Mutating an antibody Fv against a dinitrogenase iron-molybdenum cofactor biosynthesis protein

The antibody covered a surface of helices and neighbouring loops on a dinitrogenase iron-molybdenum cofactor biosynthesis protein from a Spirochaetota bacterium. This surface mixed several lysines and an arginine with exposed nonpolar side chains.

Target sequence: MNQQRNGLILAIATDDEKHFIKRHFGDARSYLIYQIDESGWKFLKKVKNNSEEEKMHADPVKARSISEILKEEGVQVLASKVFGPNIKRMIKKFACILVHEETIELGLDNLKLNYSVILERWKQGSERKPLKV

Starting Fv: VH: EVQLVQSGAEVKKPGSSVKVSCKASGYTYSFLAIHWVRQAPGQSLEWIGYIALFSGETDYNQKFKNRATLTVDNPTNTAYMELSSLRSEDTAFYYCVNDQDHLQYWGQGTLVTVSS VL: DIQLTQSPSTLSASVGDRVTITCRASESLYKDLEDLLTWFQQKPGKAPKLLMYAGSNLASGVPSRFSGSGSGTEFTLTISSLQPDDFATYYCQQDVSDYWSFGQGTKVEVK

The two are predicted to dock like this:
């Protein structure tokens, strides 16, 4: 696990790697993972959404949801324009941040500007509430 | 701790529309969803759709996608379900449901009767 | 779409009987280390009441004579000793996908 003292690991749900999806966070084709702090962000990797293929796995007990996959990647924060009803479970594992920007680049700019409140929301643990920025 | 109070029963003609309200009280849970479910007399439960109160996002059962509209008025904590082009088959109890992890709060139900 | 099939559709029983209701899903309801199946009780003219969540957990205020078991695609609701208050219709519901679905119901009637 690569962890940094002053950074957060963030996932963004996207179909085209340029825009936030307008559907449930869990329904995106892929997830872009960034490290972010108050000074900027760094792209880390892309994770494909294989949730349907995971359900078809021969051993369904070992099938992984997208939230488990992102947790294994060290993700702490989810940013999206949309969170569906599954937010009730996601807020227990992640800080969930609602953004209004259309593009990921503009969204990342806003997330950077709000880094301190996002960090405090992450630190609240399983009792955290989602945050609009 | 959440209470959902729905508007009263309605009698409608075929082809008209109905708008059922669902006022939530006793909380600060605007970040969760309201689902809408209906039940025709003597029949099983049927999911209509949801509105995510935090984001305003909606999605619908394909059966209702072109006739149902879910909205919310955040200042009054009131969700609405509007169903258009009513038919006799739409006669049912309509419920709003606030879905929290491992907890669900149901409104008391609103009977909508569609008859000529 | 995840289809839920309950059996039996109707069950006649007496006070004190052990009652078992099953719910079978068309695909696994296991997600995030939980089986996301919910049981409801409904009496005539009333909204459904939450009975059990995540397959086997009692909702607040539900008597311990109710229990749930099963995993993946097959789930069972059991009432160990039926009481007069338990004559009602029981539904299972899946909470795995964006689209809720419900079993067709099991009516428990006095014999």
């Amino acid at each position: 696990m690569n962890q940094q003292r002053n950074g957060l690991i963030l996932a963004i749900a996207t179909d085209d790697e340029k825009h936030f999806i307008k559907r449930h966070f869990g329904d995106a084709r892929s997830y872009l993972i960034y490290q972010i702090d108050e000074s900027g962000w760094k792209f880390l990797k892309k994770v494909k959404n294989n949730s349907e293929e995971e359900k078809m796995h021969a051993d369904p007990v070992k099938a992984r949801s997208i939230s488990e996959i992102l947790k294994e990647e060290g993700v702490q924060v989810l940013a999206s324009k949309v969170f569906g009803p599954n937010i009730k479970r996601m807020i227990k594992k992640f800080a969930c941040i609602l953004v209004h920007e259309e593009t990921i680049e503009l969204g990342l700019d806003n997330l950077k500007l709000n880094y301190s409140v996002i960090l405090e929301r992450w630190k609240q643990g399983s009792e955290r509430k989602p945050l609009k920025v | 701790e959440v209470q959902l109070v729905q508007s009263g029963a309605e009698v409608k003609k075929p082809g008209s529309s109905v708008k059922v309200s669902c006022k939530a009280s006793g909380y600060t849970y605007s970040f969760l969803a309201i689902h809408w479910v209906r039940q025709a007399p003597g029949q099983s439960l049927e999911w209509i759709g949801y509105i995510a109160l935090f984001s305003g996002e909606t999605d619908y059962n394909q059966k209702f996608k072109n006739r149902a509209t879910l909205t919310v008025d955040n200042p009054t904590n009131t969700a609405y379900m509007e169903l258009s082009s009513l038919r006799s088959e739409d006669t049912a109890f309509y419920y709003c449901v606030n879905d929290q992890d491992h907890l669900q709060y149901w409104g008391q139900g609103t009977l909508v009767t569609v008859s000529s | 779409d995840i289809q839920l099939t309950q059996s039996p559709s109707t069950l006649s029983a007496s006070v004190g009987d052990r009652v078992t209701i099953t719910c079978r899903a068309s695909e696994s309801l296991y997600k995030d280390l939980e089986d996301l199946l919910t049981w409801f009780q409904q009496k005539p003219g009333k909204a459904p009441k939450l009975l059990m969540y995540a397959g086997s957990n009692l909702a607040s205020g539900v008597p311990s004579r109710f229990s749930g078991s099963g995993s993946g695609t097959e789930f069972t609701l059991t009432i160990s000793s039926l009481q007069p208050d338990d004559f009602a219709t029981y539904y299972c519901q899946q909470d795995v996908s964006d689209y809720w679905s419900f079993g067709q119901g099991t009516k428990v009637e006095v014999k």

Residues are numbered sequentially along each chain, not by an antibody scheme. All structures and binding changes came from a computational model's assessment of each variant's interface, not from measurement.

Heavy-chain His35Phe/Tyr50Ile was predicted to weaken binding greatly. In the starting design, both residues lay against target Pro85, and Tyr50 also hydrogen-bonded to target His24. The mutant could not be placed reliably on the target, so its contacts were unknown. Removing polar groups and reshaping the surface around the proline may have been costly, but neither mutation could be blamed alone. The starting design remained the parent sequence.

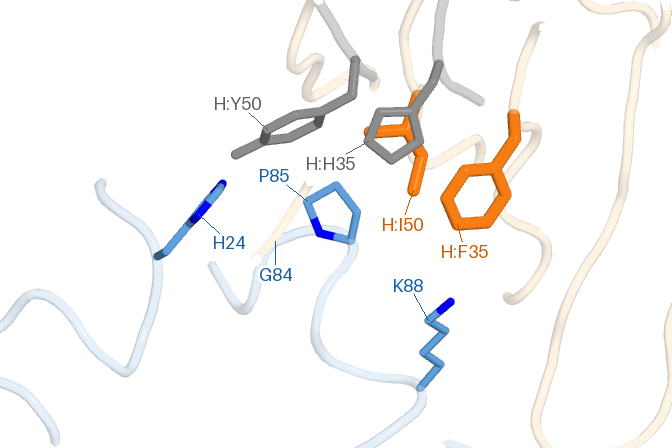
Heavy-chain His35Phe/Tyr50Ile near target His24, Pro85 and Lys88, with old side chains in gray, new ones in orange and target residues in blue. Here and below, any dashes link polar atoms that lie close in one sampled model; the text follows the consensus of the predictions, so the two can differ.

Heavy-chain Phe31Glu/Ala52Leu was predicted to boost binding. In CDR-H1, Phe31 had touched target Ile91, Lys129 and Pro130, whereas glutamate kept only Ile91. In CDR-H2, Ala52 had just grazed target Phe83, while the longer leucine reached target Gly84 and Pro85. Better filling along this loop plausibly outweighed the losses, which included heavy-chain His35's contact with Pro85, although the two mutations were not separated. Both entered the parent sequence.

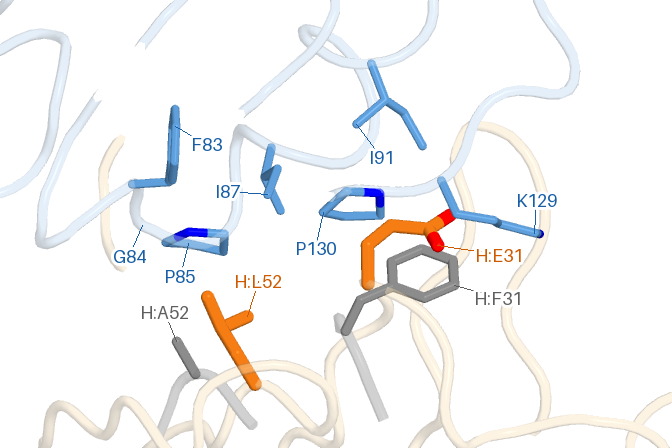
Heavy-chain Phe31Glu/Ala52Leu with target Phe83, Gly84, Pro85, Ile91, Lys129 and Pro130.

Heavy-chain Glu57Leu was predicted to be neutral. This CDR-H2 glutamate had hydrogen-bonded to target His24 and the backbone of target Phe83 and Gly84. Leucine kept only the contact with target Val82. Those bonds may therefore have done little more than repay the cost of stripping water from a carboxylate. The parent sequence was unchanged.

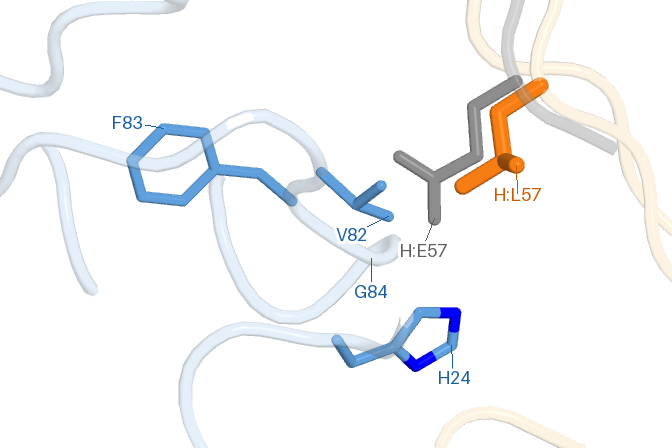
Heavy-chain Glu57Leu beside target His24, Val82, Phe83 and Gly84.

With heavy-chain Glu57Gln, predicted affinity increased. Glutamine stayed against target Val82 and hydrogen-bonded to the backbone of target Lys81 and Phe83, giving up the bonds to His24 and Gly84. Heavy-chain His35 also regained target Pro85. Taken with the leucine result, this suggested that the site preferred an uncharged side chain that could still bond to backbone, as an amide can. Gln57 was carried forward.

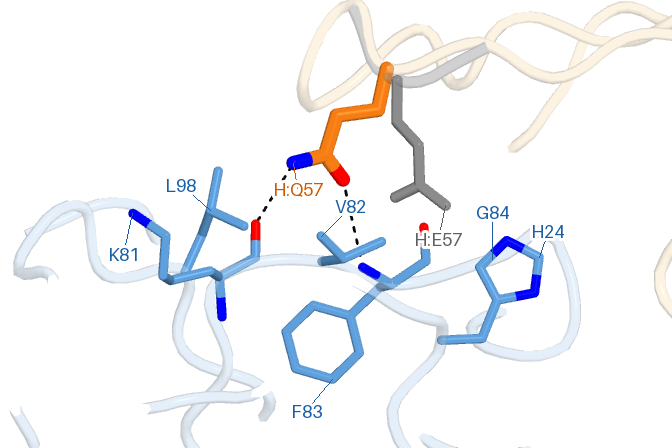
Heavy-chain Glu57Gln with target His24 and the stretch from Lys81 to Gly84.

Heavy-chain Phe54Ser ranked far lower than the parent sequence. The CDR-H2 ring had rested on target Leu98, Pro130 and Lys132, but serine only brushed Lys132. Heavy-chain Gln57 also lost its bonds to the target backbone. The ring probably both covered a nonpolar patch and steadied the surrounding antibody loop, jobs that a small polar side chain could not do. Phe54 was retained.

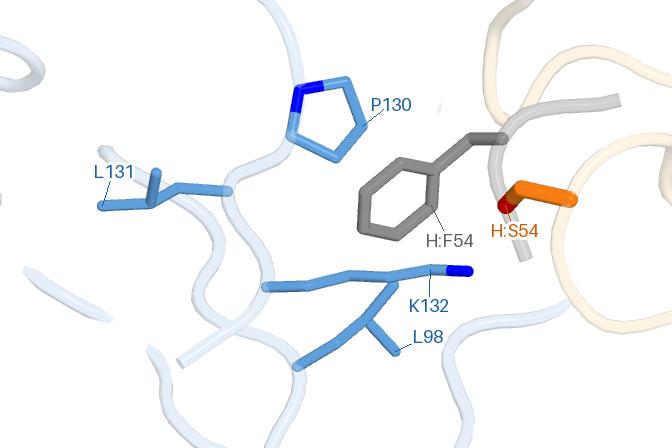
Heavy-chain Phe54Ser facing target Leu98, Pro130, Leu131 and Lys132.

Light-chain Val96Tyr was predicted to be beneficial. Valine in CDR-L3 had made only glancing contact with target Arg89, whereas tyrosine hydrogen-bonded to target Lys55. Its longer reach apparently put an underused position to work, even though light-chain Asp32 lost a bond to target Ser67 and light-chain Lys31 came near the similarly charged Arg89. Tyr96 joined the parent sequence.

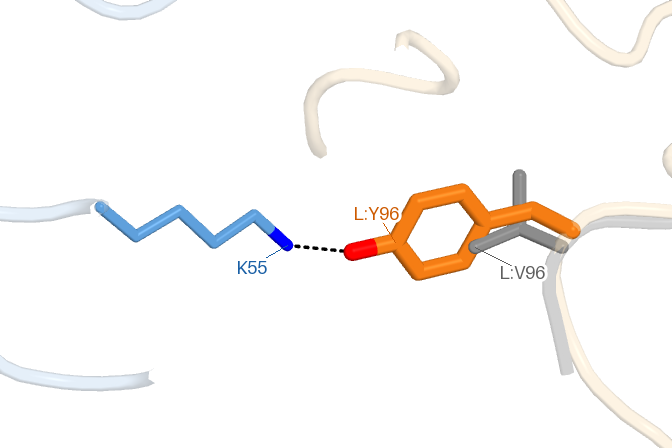
Light-chain Val96Tyr and target Lys55.

Heavy-chain Tyr50Phe/light-chain Asp98Val was predicted to be strongly deleterious. Phenylalanine still lay against target His24 and Pro85 but lacked the hydroxyl that had bonded to His24. In CDR-L3, Asp98 had hydrogen-bonded to target His24 and Asn86 and touched Gly84 and Pro85; valine kept only Pro85. Dismantling this polar network was the likely cause, though each mutation's share was unknown. Neither was kept.

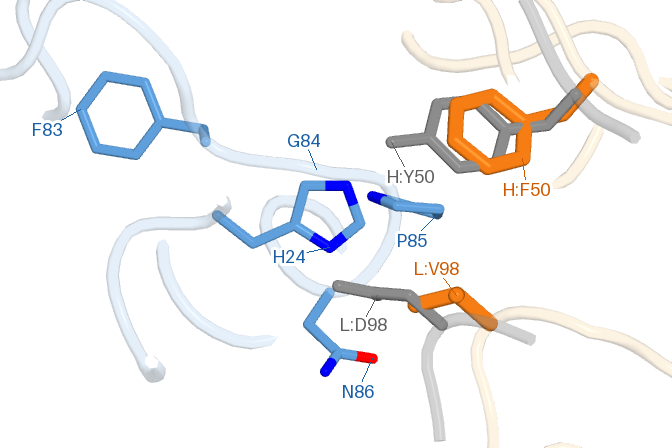
Heavy-chain Tyr50Phe/light-chain Asp98Val around target His24, Gly84, Pro85 and Asn86.

Light-chain Tyr30Gln left predicted affinity about the same. This CDR-L1 position exchanged contact with target Val61 for contact with Pro60, while light-chain Leu33 picked up Val61. The loop seemed able to compensate for the missing ring. The parent sequence kept its tyrosine.

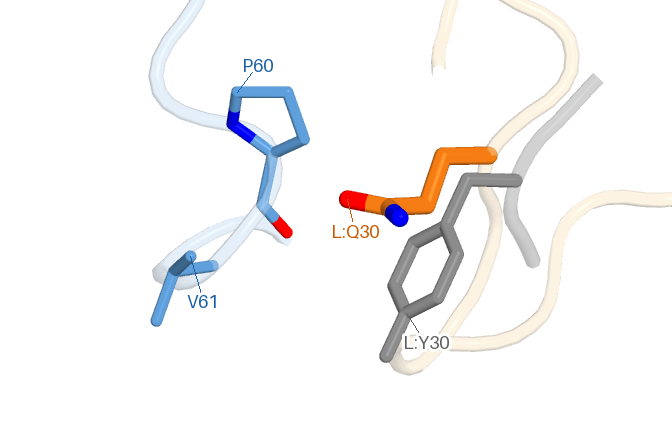
Light-chain Tyr30Gln next to target Pro60 and Val61.

Heavy-chain Asp99Ser was predicted to diminish binding. The CDR-H3 aspartate had sat against target Lys88 and formed a salt bridge with it. Serine offered a hydrogen bond instead, and heavy-chain Asp101 lost its own contact with that lysine. A neutral hydroxyl appeared to be a poor substitute for a negative charge on this basic helix, and Asp99 stayed.

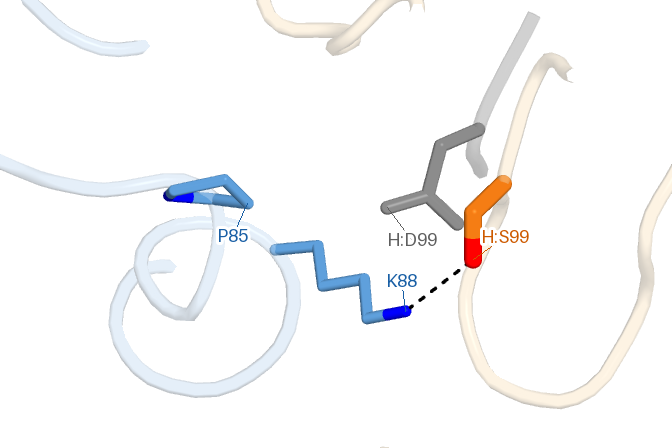
Heavy-chain Asp99Ser with target Pro85 and Lys88.

Heavy-chain Gly56Asp/light-chain Asp98Asn ranked higher. Position 56 in CDR-H2 had no consistent target contact before or after. Asn98 reproduced the aspartate's contacts, including the hydrogen bonds to target His24 and Asn86, so the contacts did not explain the gain. Keeping those bonds without burying a charge might have helped, but an indirect effect of Asp56 was also possible. The double mutant became the parent sequence.

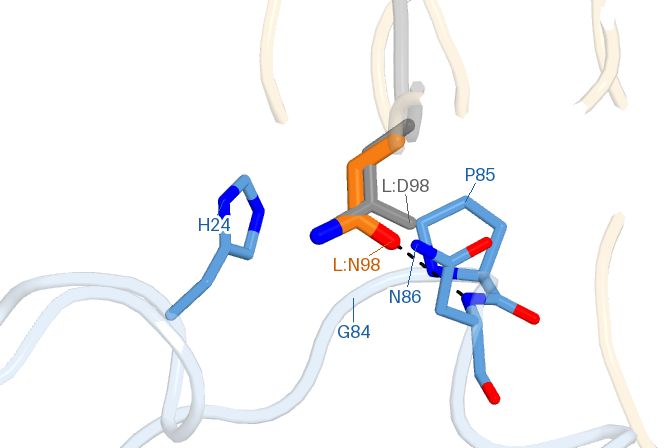
Light-chain Asp98Asn among target His24, Gly84, Pro85 and Asn86.

Light-chain Glu27Asp ranked level with the parent sequence. The CDR-L1 glutamate had formed a salt bridge with target Lys55 while lying close to target Glu52. The shorter aspartate scarcely reached Lys55 but also no longer approached Glu52, so the lost attraction and lost repulsion may have cancelled. The mutation was not adopted.

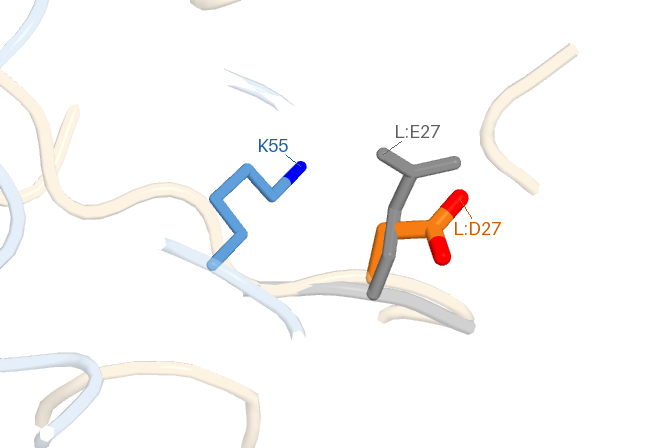
Light-chain Glu27Asp and target Lys55.

Heavy-chain Glu31Tyr/light-chain Trp100Tyr made no appreciable difference to predicted binding. Glu31 had by now formed a salt bridge with target Lys129, and its replacement found no steady partner. Conversely, Trp100 in CDR-L3 had lacked a steady contact, while Tyr100 touched target Pro85 and hydrogen-bonded to target Lys88. Light-chain Asn98 also lost its bond to target His24. Gains may have offset losses, and the parent sequence stood.

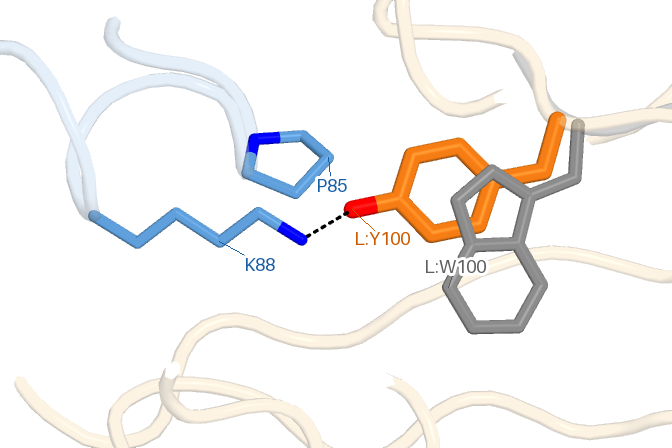
Light-chain Trp100Tyr near target Pro85 and Lys88.

Light-chain Tyr30Phe was predicted to be neutral. In this parent sequence, tyrosine touched target Pro60 and Val61 and hydrogen-bonded to the Val61 backbone. Phenylalanine kept only Pro60. Like the earlier glutamine mutant, this implied that tyrosine's particular contacts were dispensable. The mutation was not carried forward.

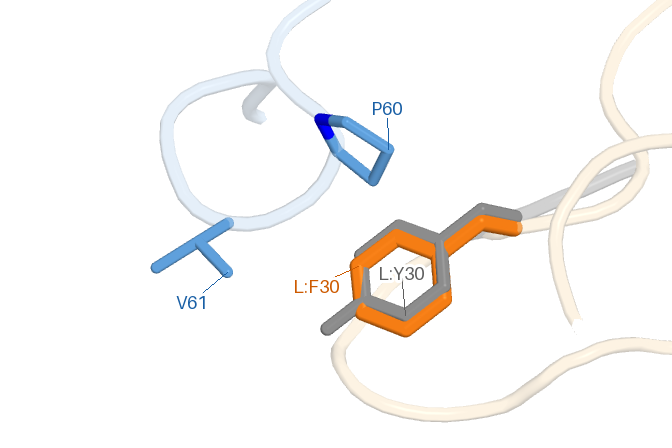
Light-chain Tyr30Phe beside target Pro60 and Val61.

For heavy-chain His35Lys/light-chain Asn98Asp, predicted affinity decreased. Lysine preserved histidine's contact with target Pro85 but brought a positive charge close to target Lys88. Asp98 kept its bonds to target His24 and the Asn86 backbone but lost the other bond to Asn86. Repulsion, the restored carboxylate or both could have been responsible. The parent sequence was retained.

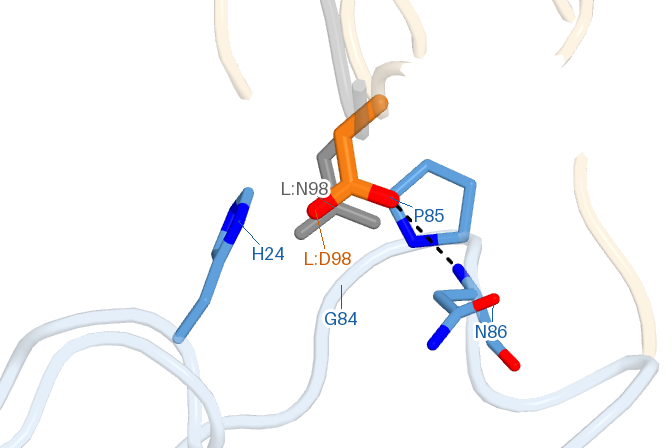
Light-chain Asn98Asp with target His24, Gly84, Pro85 and Asn86.

The best design overall combined heavy-chain Phe31Glu/Ala52Leu/Gly56Asp/Glu57Gln with light-chain Val96Tyr/Asp98Asn. It ranked far higher than the starting design, and its interface was predicted with confidence.

Final Fv: VH: EVQLVQSGAEVKKPGSSVKVSCKASGYTYSELAIHWVRQAPGQSLEWIGYILLFSDQTDYNQKFKNRATLTVDNPTNTAYMELSSLRSEDTAFYYCVNDQDHLQYWGQGTLVTVSS VL: DIQLTQSPSTLSASVGDRVTITCRASESLYKDLEDLLTWFQQKPGKAPKLLMYAGSNLASGVPSRFSGSGSGTEFTLTISSLQPDDFATYYCQQDYSNYWSFGQGTKVEVK

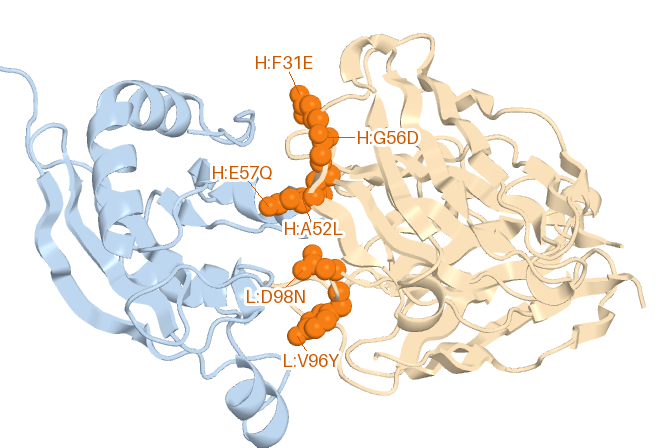
The whole final complex, with the target in pale blue, the antibody in pale orange and side chains that differ from the start as orange spheres.

Overall, the predictions favored a binder that fitted closely around target Phe83 to Asn86 and nearby His24. Heavy-chain His35, Tyr50 and Leu52 surrounded target Pro85, while uncharged amides at heavy-chain 57 and light-chain 98 supplied hydrogen bonds. Of these positions, only 57 was tested alone. Single mutants also supported a large nonpolar ring at heavy-chain 54, over target Leu98 and Pro130, and a tyrosine at light-chain 96, reaching target Lys55.

Opposite the target's basic helix, the predictions favored negative charge, most clearly heavy-chain Asp99 against target Lys88. Heavy-chain Asp101 and light-chain Asp32 and Asp95 formed further modelled salt bridges there but were never mutated. Light-chain 27 and 30 tolerated the changes tried. The predictions argued against shrinking heavy-chain Phe54 to a small polar residue or neutralizing heavy-chain Asp99. On the less direct evidence of double mutants, they also disfavored removing the hydrogen-bond partners of target His24 and Asn86 or placing a positive charge beside target Lys88.